Student: What surface does the binder cover on this C2 domain-containing protein from Allomyces macrogynus? Here are the sequences.

Target: MSRQLHLDGVRVTIVEARKLPSGDWLSKSDPYVQITAGATVVKSAVAKSGKVFDFKNQVLDVDLAQGTVHHLEVAIYDHDRFSSDDLISVATVPIDLLMRGAIDQWFELKDAKGEPAGELRLAICNMKSMSAGKVPVRA

Starting binder, a 76-residue minibinder: MERERRRRERRAFRRRFASVFRLLREGAPLRFLPDEVKEELMEGMERFMPELHARYGERVRRAQAQGREIQRRLAQ

Backbone model:
Amino acid sequence: MSRQLHLDGVRVTIVEARKLPSGDWLSKSDPYVQITAGATVVKSAVAKSGKVFDFKNQVLDVDLAQGTVHHLEVAIYDHDRFSSDDLISVATVPIDLLMRGAIDQWFELKDAKGEPAGELRLAICNMKSMSAGKVPVRA
Amino acid sequence: MERERRRRERRAFRRRFASVFRLLREGAPLRFLPDEVKEELMEGMERFMPELHARYGERVRRAQAQGREIQRRLAQ
């Protein structure tokens, strides 16, 4: 018997990526993070390149209240203005990692062939209500 | 009764897929939507938003094929 963790939302802080594969576009890379959870899809701004890919602790709030979600698909894409964005790498992050509270760790990424393709540091915490950021304004 | 129920269902559908529609408008990939979710999206667009089904239907089908291929490779 398995117990499922049910959350209304998670806040994902995207810190940095490292060891991302260098493809044919080595002179220009505009990586961004996309998170998919059921029918919810969000994406970050592109990272600033350097020794690592710095995502500046960007925060993505992922709404989970619309259905049962067991994991996040966390993908890194290379943005291309004139064609579809290329998948660089992806990790599957189980929601039940949050059973003991918030996490901050490096996640191993894999490319579309299933080979190791970098690491991504994420901090993830429970958002008890995605709609309760401020007191509603009353007329 | 039937018109009010349909209106509620359409609003629920739009709310459930709001982030997907934003990414479709931006041209962003949807490869990792679960197959069940993509089927819900296609059915809902066809039923409630036929103009969106006409505009985005082939792209969602293509995203589904891409996602299945990636999942197949990752399982090996």
């Amino acid at each position: 018997m398995s117990r499922q963790l049910h959350l209304d939302g998670v806040r994902v802080t995207i810190v940095e990526a490292r060891k991302l594969p260098s493809g044919d576009w080595l002179s220009k890379s505009d990586p961004y993070v996309q998170i998919t959870a059921g029918a919810t899809v969000v994406k970050s701004a592109v990272a600033k390149s350097g020794k690592v890919f710095d995502f500046k602790n960007q925060v993505l709030d992922v709404d989970l209240a619309q259905g049962t979600v067991h994991h996040l698909e966390v993908a890194i894409y290379d943005h291309d203005r004139f064609s579809s964005d290329d998948l660089i790498s992806v990790a599957t992050v189980p929601i039940d990692l949050l059973m003991r509270g918030a996490i901050d760790q490096w996640f191993e990424l894999k490319d579309a062939k299933g080979e190791p393709a970098g690491e991504l540091r994420l901090a993830i915490c429970n958002m008890k209500s995605m709609s309760a950021g401020k007191v509603p304004v009353r007329a | 009764m039937e018109r009010e129920r349909r209106r509620r269902e359409r609003r629920a559908f739009r709310r459930r897929f709001a982030s997907v529609f934003r990414l479709l408008r931006e041209g962003a990939p949807l490869r990792f939507l679960p197959d069940e979710v993509k089927e819900e999206l296609m059915e809902g667009m066809e039923r409630f938003m036929p103009e969106l089904h006409a505009r985005y239907g082939e792209r969602v089908r293509r995203a589904q094929a891409q996602g299945r291929e990636i999942q197949r490779r990752l399982a090996q």

Tutor: It covers a face of strands bearing the target's Q34, T36, V41, K43, Y77, L87 and V90, along with loops holding G38, A39 and D85. The binder meets it mainly through helix 1, the following loop and the start of helix 2. Every structure and change in binding here is computed, and none is measured.

Student: The starting binder is our working design. Does F17W/V37I strengthen its hold on the target?

Tutor: No, predicted binding gets far weaker. Binder F17 in helix 1 rests on target A39, and V37 in helix 2 on target G38 and A39. Both replacements are larger and might crowd that loop, but the variant has no reliable placement on the target, so its contacts are unknown.

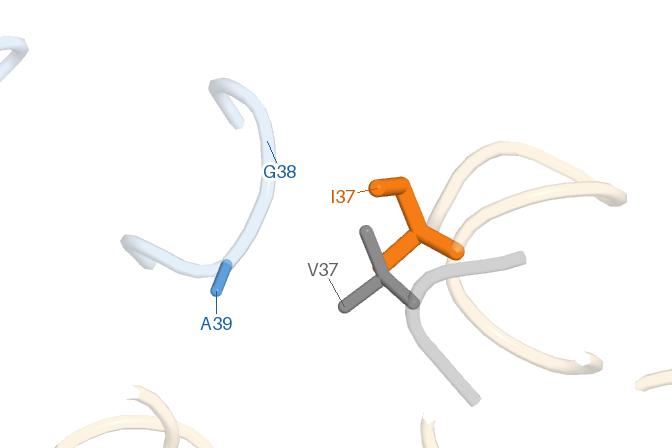
V37I beside target G38 and A39, with the old side chain gray, the new one orange and target residues blue. Dashes in these pictures mark polar contacts in a single prediction; some don't hold up in repeat predictions, and the text doesn't count them.

Student: If the binder carried F17M/S19A, would it bind more strongly?

Tutor: No, it is predicted to weaken sharply, with no dependable bound structure. Binder S19, in helix 1, hydrogen-bonds to the backbone of target A39 and V41. Alanine lacks a hydroxyl for that, and methionine replaces a rigid ring with a flexible chain. Either could matter.

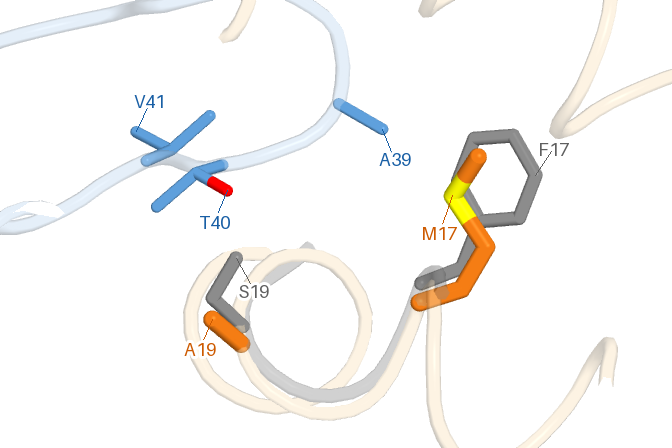
F17M/S19A laid onto the earlier pose, near target A39, T40 and V41.

Student: Does R16T/L33S/P34H weaken binding?

Tutor: Yes, greatly, and the prediction finds no settled position. Binder R16 lies against target A39 and bonds to Q66's backbone, while binder loop residues L33 and P34 cover target A39, V41 and G38. Threonine shortens the reach, serine removes hydrophobic surface and histidine loosens the loop, so the blame may be shared.

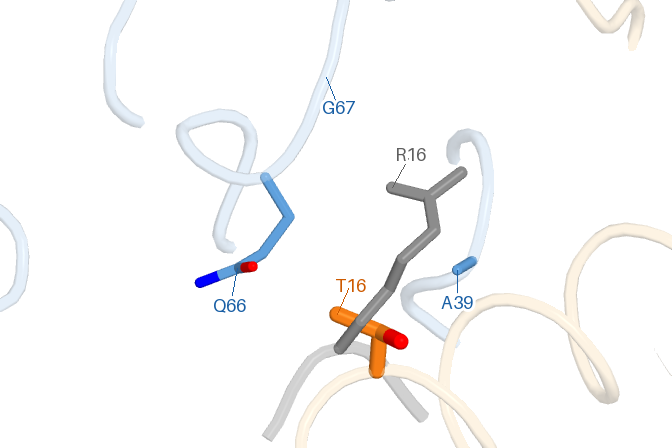
R16T laid onto the earlier pose, near target A39 and Q66.

Student: True or false: R22V/P29W would cost the binder some binding.

Tutor: True, the predicted loss is large and the placement uncertain. Binder R22 only grazes target V41 and V42. Binder P29 is more involved, sitting against target Y77 and D85 while its backbone bonds to Q34. Tryptophan may be too bulky there, though it isn't tested alone.

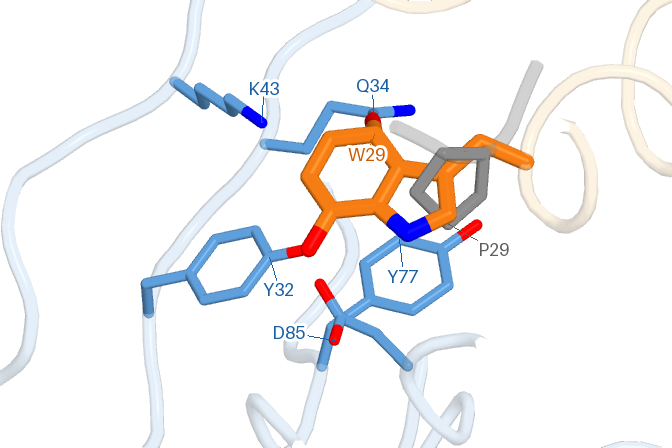
P29W among target Q34, Y77 and D85.

Student: Does E26Y/V37S/R73L strengthen the hold?

Tutor: No, computed binding falls steeply, leaving no trustworthy complex. Binder E26 in helix 1 forms a salt bridge with target K43, which neutral tyrosine cannot. Serine also offers less nonpolar cover for the target's G38 and A39, and binder R73 in helix 3 had been touching target K113.

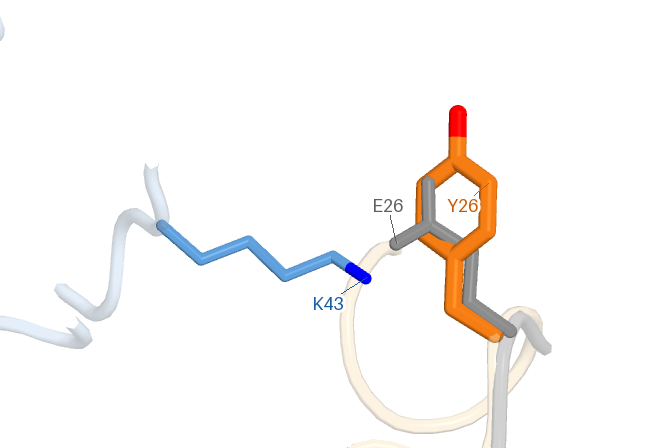
E26Y laid onto the earlier pose, beside target K43.

Student: Would F32L/Q71R make binding stronger?

Tutor: Yes, it is predicted to, and this becomes the working design. The contacts don't explain why. Binder F32, in the loop, covers target T36, E73, A75, L87 and V90, whereas leucine keeps only V90 close. Binder position 71 in helix 3 has no steady contact before or after. Binder L33 does pick up target T36 while leaving A39.

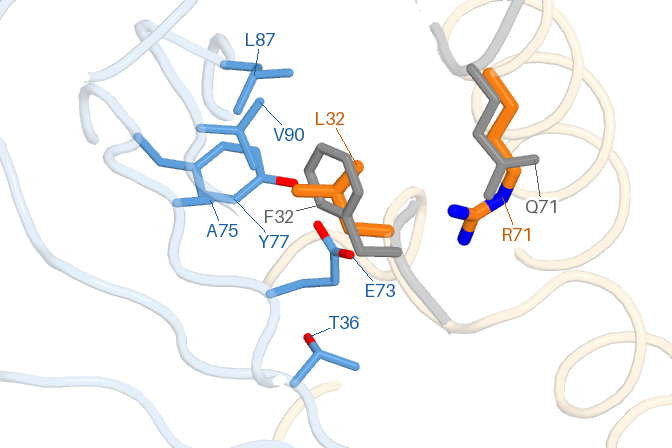
F32L/Q71R, with target T36, A75, L87 and V90 among the residues drawn.

Student: Does F17Y/L33I/V37M weaken binding?

Tutor: Yes, severely in the prediction, with no clear docking position. Binder L33 touches target T36, while F17 and V37 meet the target's A39 loop. The changes look mild: an added hydroxyl, a shifted branch, a longer chain. That suggests shape matters here, beyond simply being hydrophobic.

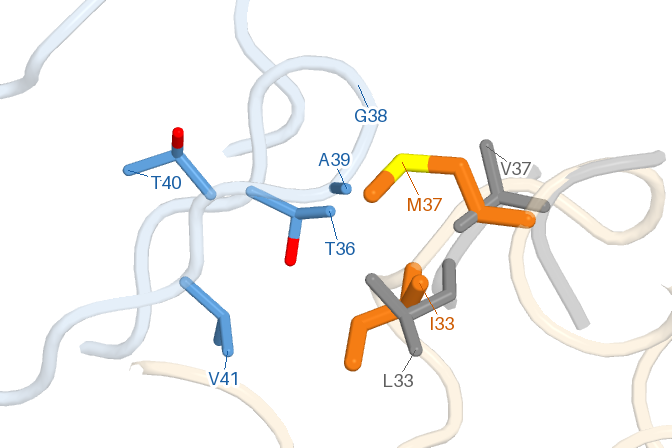
L33I/V37M laid onto the earlier pose, near target T36, G38 and A39.

Student: True or false: L23Q/A28S/R73A would cost some binding.

Tutor: False, predicted binding improves, and all three mutations enter the working design. In the binder's loop, S28 hydrogen-bonds to target K43, which alanine merely touched. Q23 in helix 1 keeps leucine's contact with target V41, and binder L33 now rests there too. Binder A73 settles against target K113, which arginine by now only brushed. The new bond and the removal of a positive charge near lysine are both plausible contributors.

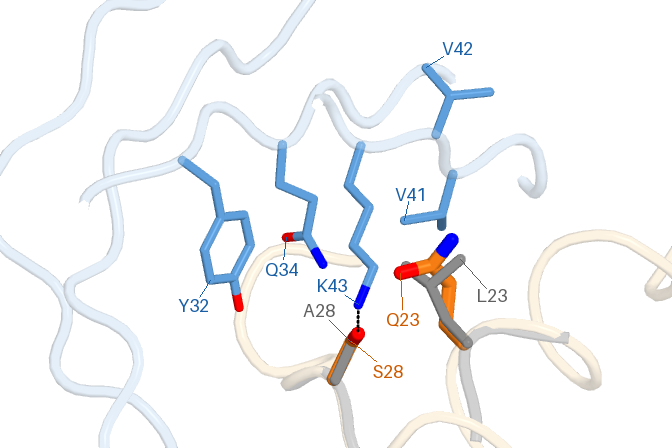
L23Q/A28S near target Q34, V41 and K43.

Student: Does Q23D/V37L/L74K strengthen the hold?

Tutor: No, modelled binding is much weaker, and no position is convincing. Aspartate puts a shorter, charged group where binder Q23 meets nonpolar target V41. Leucine reshapes the contact with target G38 and A39, and lysine brings positive charge to helix 3, near target K110. Any could be unfavorable.

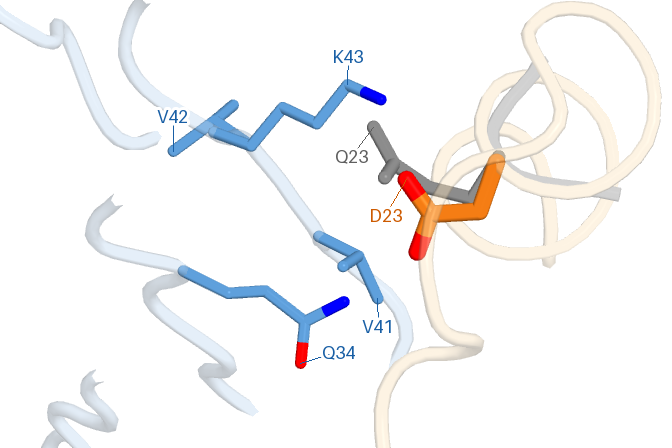
Q23D laid onto the earlier pose, near target Q34 and V41.

Student: If the binder carried F17Q/E26S, would it bind more strongly?

Tutor: No, it is expected to weaken greatly, with no reliable fit. Glutamine replaces the binder's ring on target A39 with a polar group, and serine gives up the salt bridge to target K43. Two different interactions change together, so their costs can't be separated.

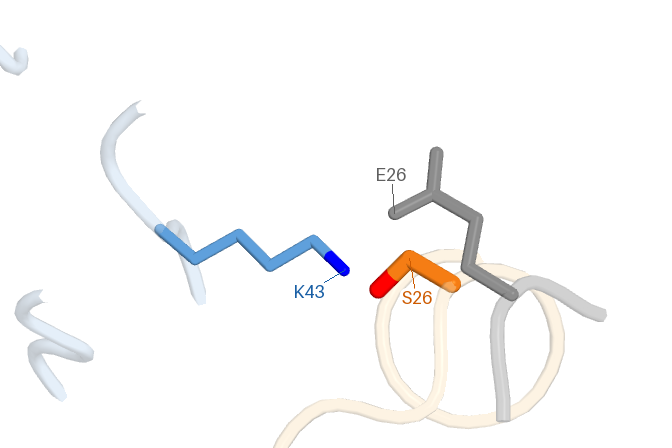
E26S laid onto the earlier pose, beside target K43.

Student: Does R16K/E26V/L33N weaken binding?

Tutor: Yes, the predicted drop is large and the bound arrangement unresolved. Lysine keeps the charge and much of the length of binder R16, beside target A39. The others are harsher: valine cannot pair with target K43, and asparagine puts an amide where leucine covered target V41.

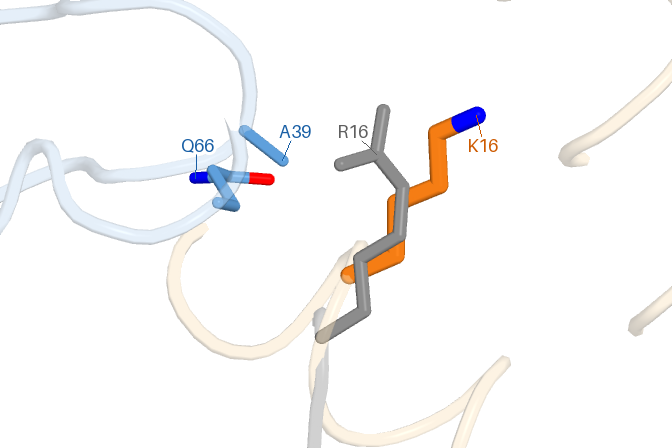
R16K laid onto the earlier pose, near target A39 and Q66.

Student: True or false: S19G/L32E would cost some binding.

Tutor: True, much of the predicted binding goes, along with any definite placement. Glycine removes the binder's hydroxyl beside the backbone of target A39 and V41, and tends to destabilize helices. Binder L32 now only skims the patch around target L87 and V90, but a charge probably suits that nonpolar surface poorly.

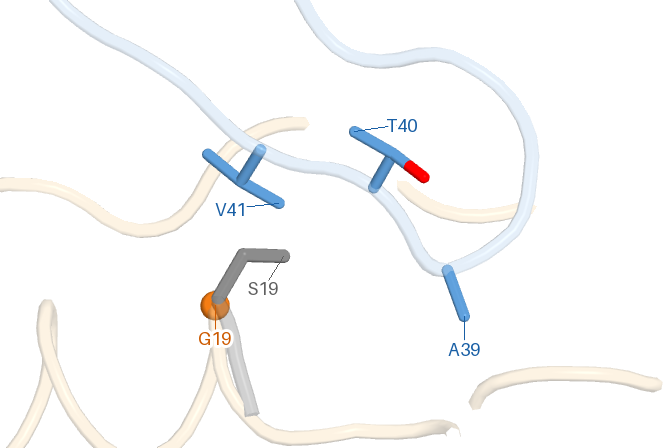
S19G laid onto the earlier pose, near target A39, T40 and V41.

Student: Does P29F/L32H strengthen the hold?

Tutor: No, predicted binding is far weaker, without a credible complex. As with tryptophan, a large ring replaces the binder's compact P29 beside target Y77 and D85. Histidine also makes binder position 32 more polar near target L87 and V90. Crowding and a poorer hydrophobic match are both possible.

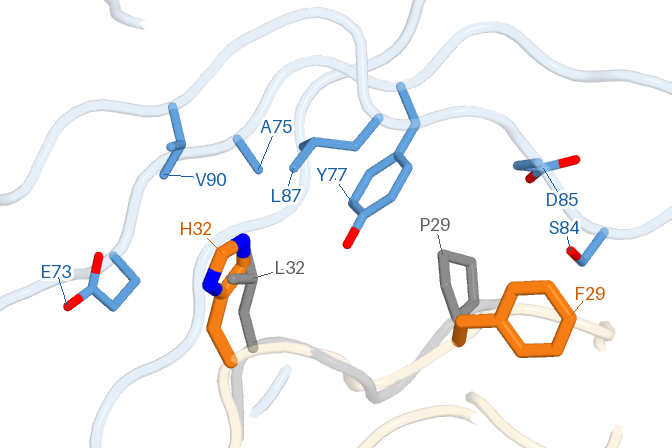
P29F/L32H laid onto the earlier pose, near target Y77, D85, L87 and V90.

Student: Would R16K/P29S/V37I make binding stronger?

Tutor: No, predicted binding stays about the same, so the working design is unchanged. Binder K16 still touches target A39, and I37 still meets G38 and A39. Binder S29 keeps the backbone bond to target Q34 and the contact with Y77, but loses D85. Binder R31 and L74 gain contacts with target L87 and K110, respectively. So proline seems dispensable if its replacement is small. Tolerance of V37I and R16K also shifts suspicion for their earlier losses toward F17W and E26V/L33N, though V37I first appeared in a different background.

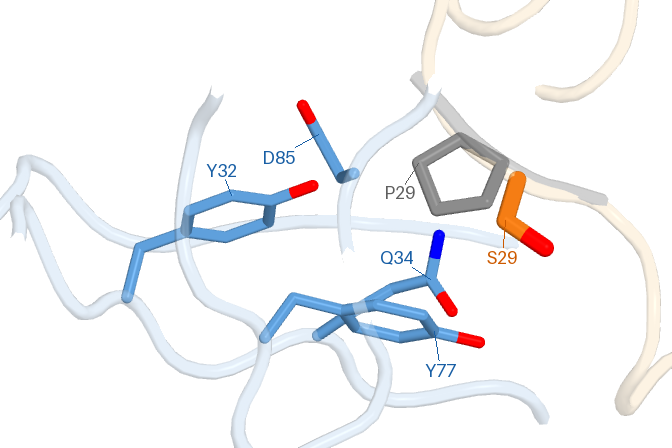
P29S among target Q34, Y77 and D85.

Student: Does L33D/A73Q weaken binding?

Tutor: Yes, heavily in the prediction, and the binder's position becomes doubtful. Aspartate places a charge where binder L33 lay against target V41, and burying a charge is usually costly. Glutamine also enlarges binder position 73 beside target K113, so aspartate isn't the only suspect.

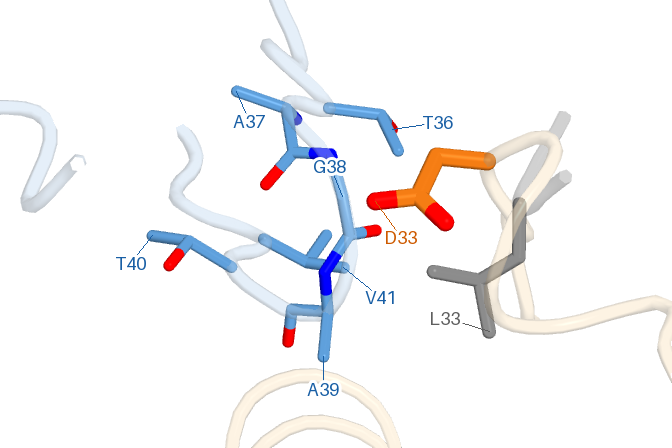
L33D laid onto the earlier pose, near target T36, A39 and V41.

Student: True or false: R10E/R14L/L32F would cost some binding.

Tutor: False, it is predicted to gain, and becomes the working design. Restored binder F32 spreads over target T36, E73, A75, L87 and V90, where leucine made only light contact. Binder Q23 gains a hydrogen bond to target Q34, L30 replaces L33 against target V41, and L74 meets target K110. Binder positions 10 and 14 in helix 1 have no steady target contact either way, but may act through charge or helix stability. Since F32L also belonged to an improvement, the ring alone can't be credited.

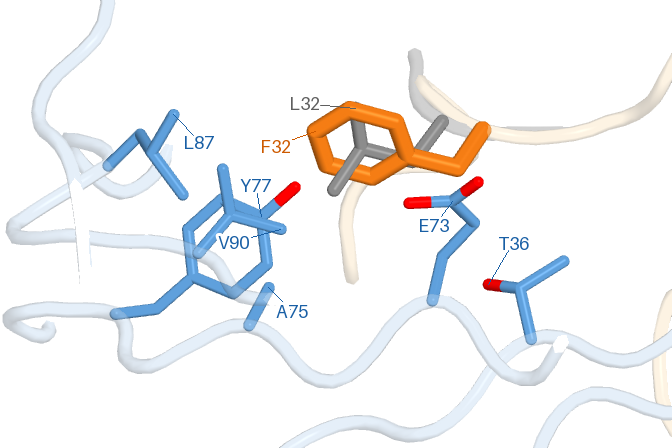
L32F over target T36, E73, A75, L87 and V90.

Student: Does Q23I/L33Q strengthen the hold?

Tutor: No, computed binding drops a long way, with no assured placement. Binder Q23 now bonds to target Q34 and V41's backbone, which isoleucine's side chain cannot do. Yet leucine served there at the start, so lost bonds may not explain everything. Binder L33 hardly reaches the target now, and might matter by supporting its own loop.

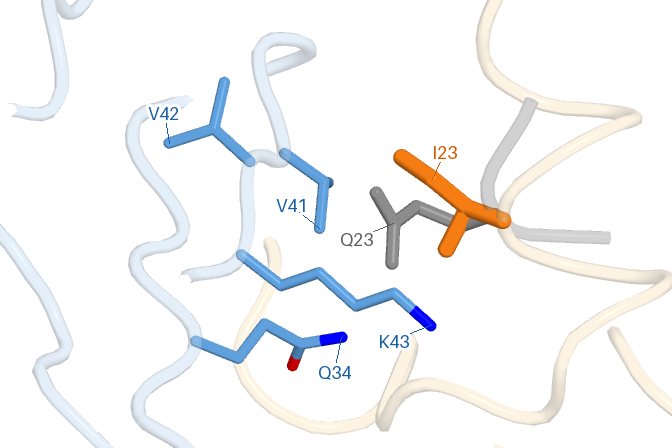
Q23I laid onto the earlier pose, near target Q34 and V41.

Student: If the binder carried R15Y/R31K/V37E, would it bind more strongly?

Tutor: No, it is predicted to weaken markedly, with no dependable structure. Binder R15 in helix 1 has no steady target contact. Binder R31, in the loop, bonds to target D85's backbone, a geometry lysine may not reproduce. Glutamate brings charge against target G38 and A39, where valine and isoleucine are accommodated.

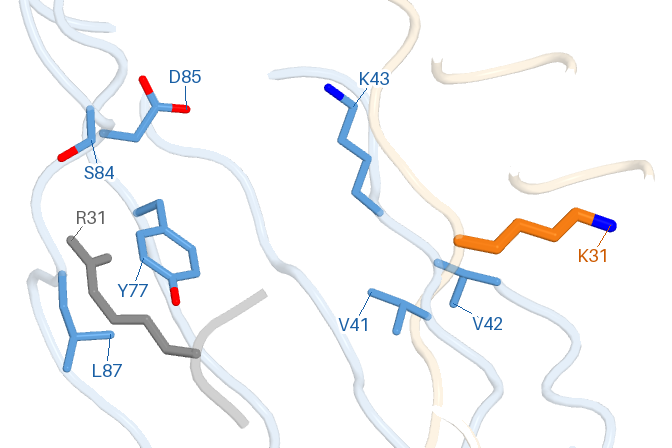
R31K laid onto the earlier pose, near target S84, D85 and L87.

Student: Which design comes out best, then?

Tutor: The one carrying R10E/R14L/L23Q/A28S/Q71R/R73A, with F32 back in place. It is predicted to bind far better than the start, through a confidently modelled interface.

Its sequence: MERERRRREERAFLRRFASVFRQLREGSPLRFLPDEVKEELMEGMERFMPELHARYGERVRRAQAQGREIRRALAQ

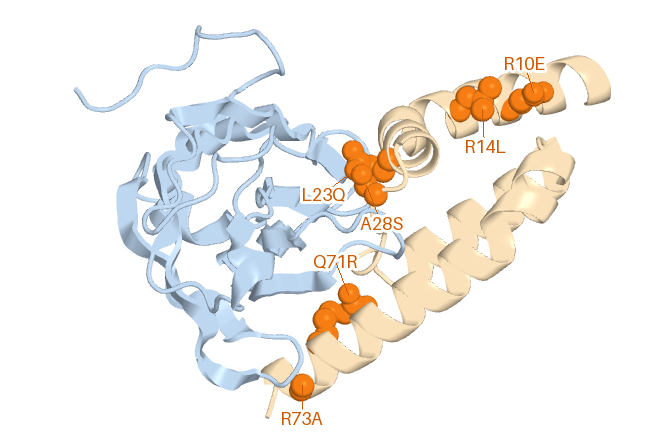
The whole final complex, target pale blue and binder pale orange, with side chains that differ from the start as orange spheres.

Student: What does this target want from a binder?

Tutor: The predictions favor polar partners along the strand holding target V41 and K43. That means binder S19 bonding to the backbone, Q23 reaching both that backbone and target Q34, and E26 and S28 engaging K43. Binder R31 adds a bond to target D85's backbone.

They also favor fitted packing: binder F17, P34 and valine or isoleucine at 37 against target G38 and A39, with arginine or lysine at 16. Binder position 29 suits proline or serine beside target Y77, L30 covers target V41, and position 32 suits phenylalanine or leucine near target L87 and V90. In helix 3, binder I70 and L74 touch target A112 and K110.

They argue against large rings at binder position 29, polar or charged residues at 32, 33 and 37, and replacing F17, S19, E26 or even the lightly engaged L33. Every trial combines mutations, so these preferences remain inferences.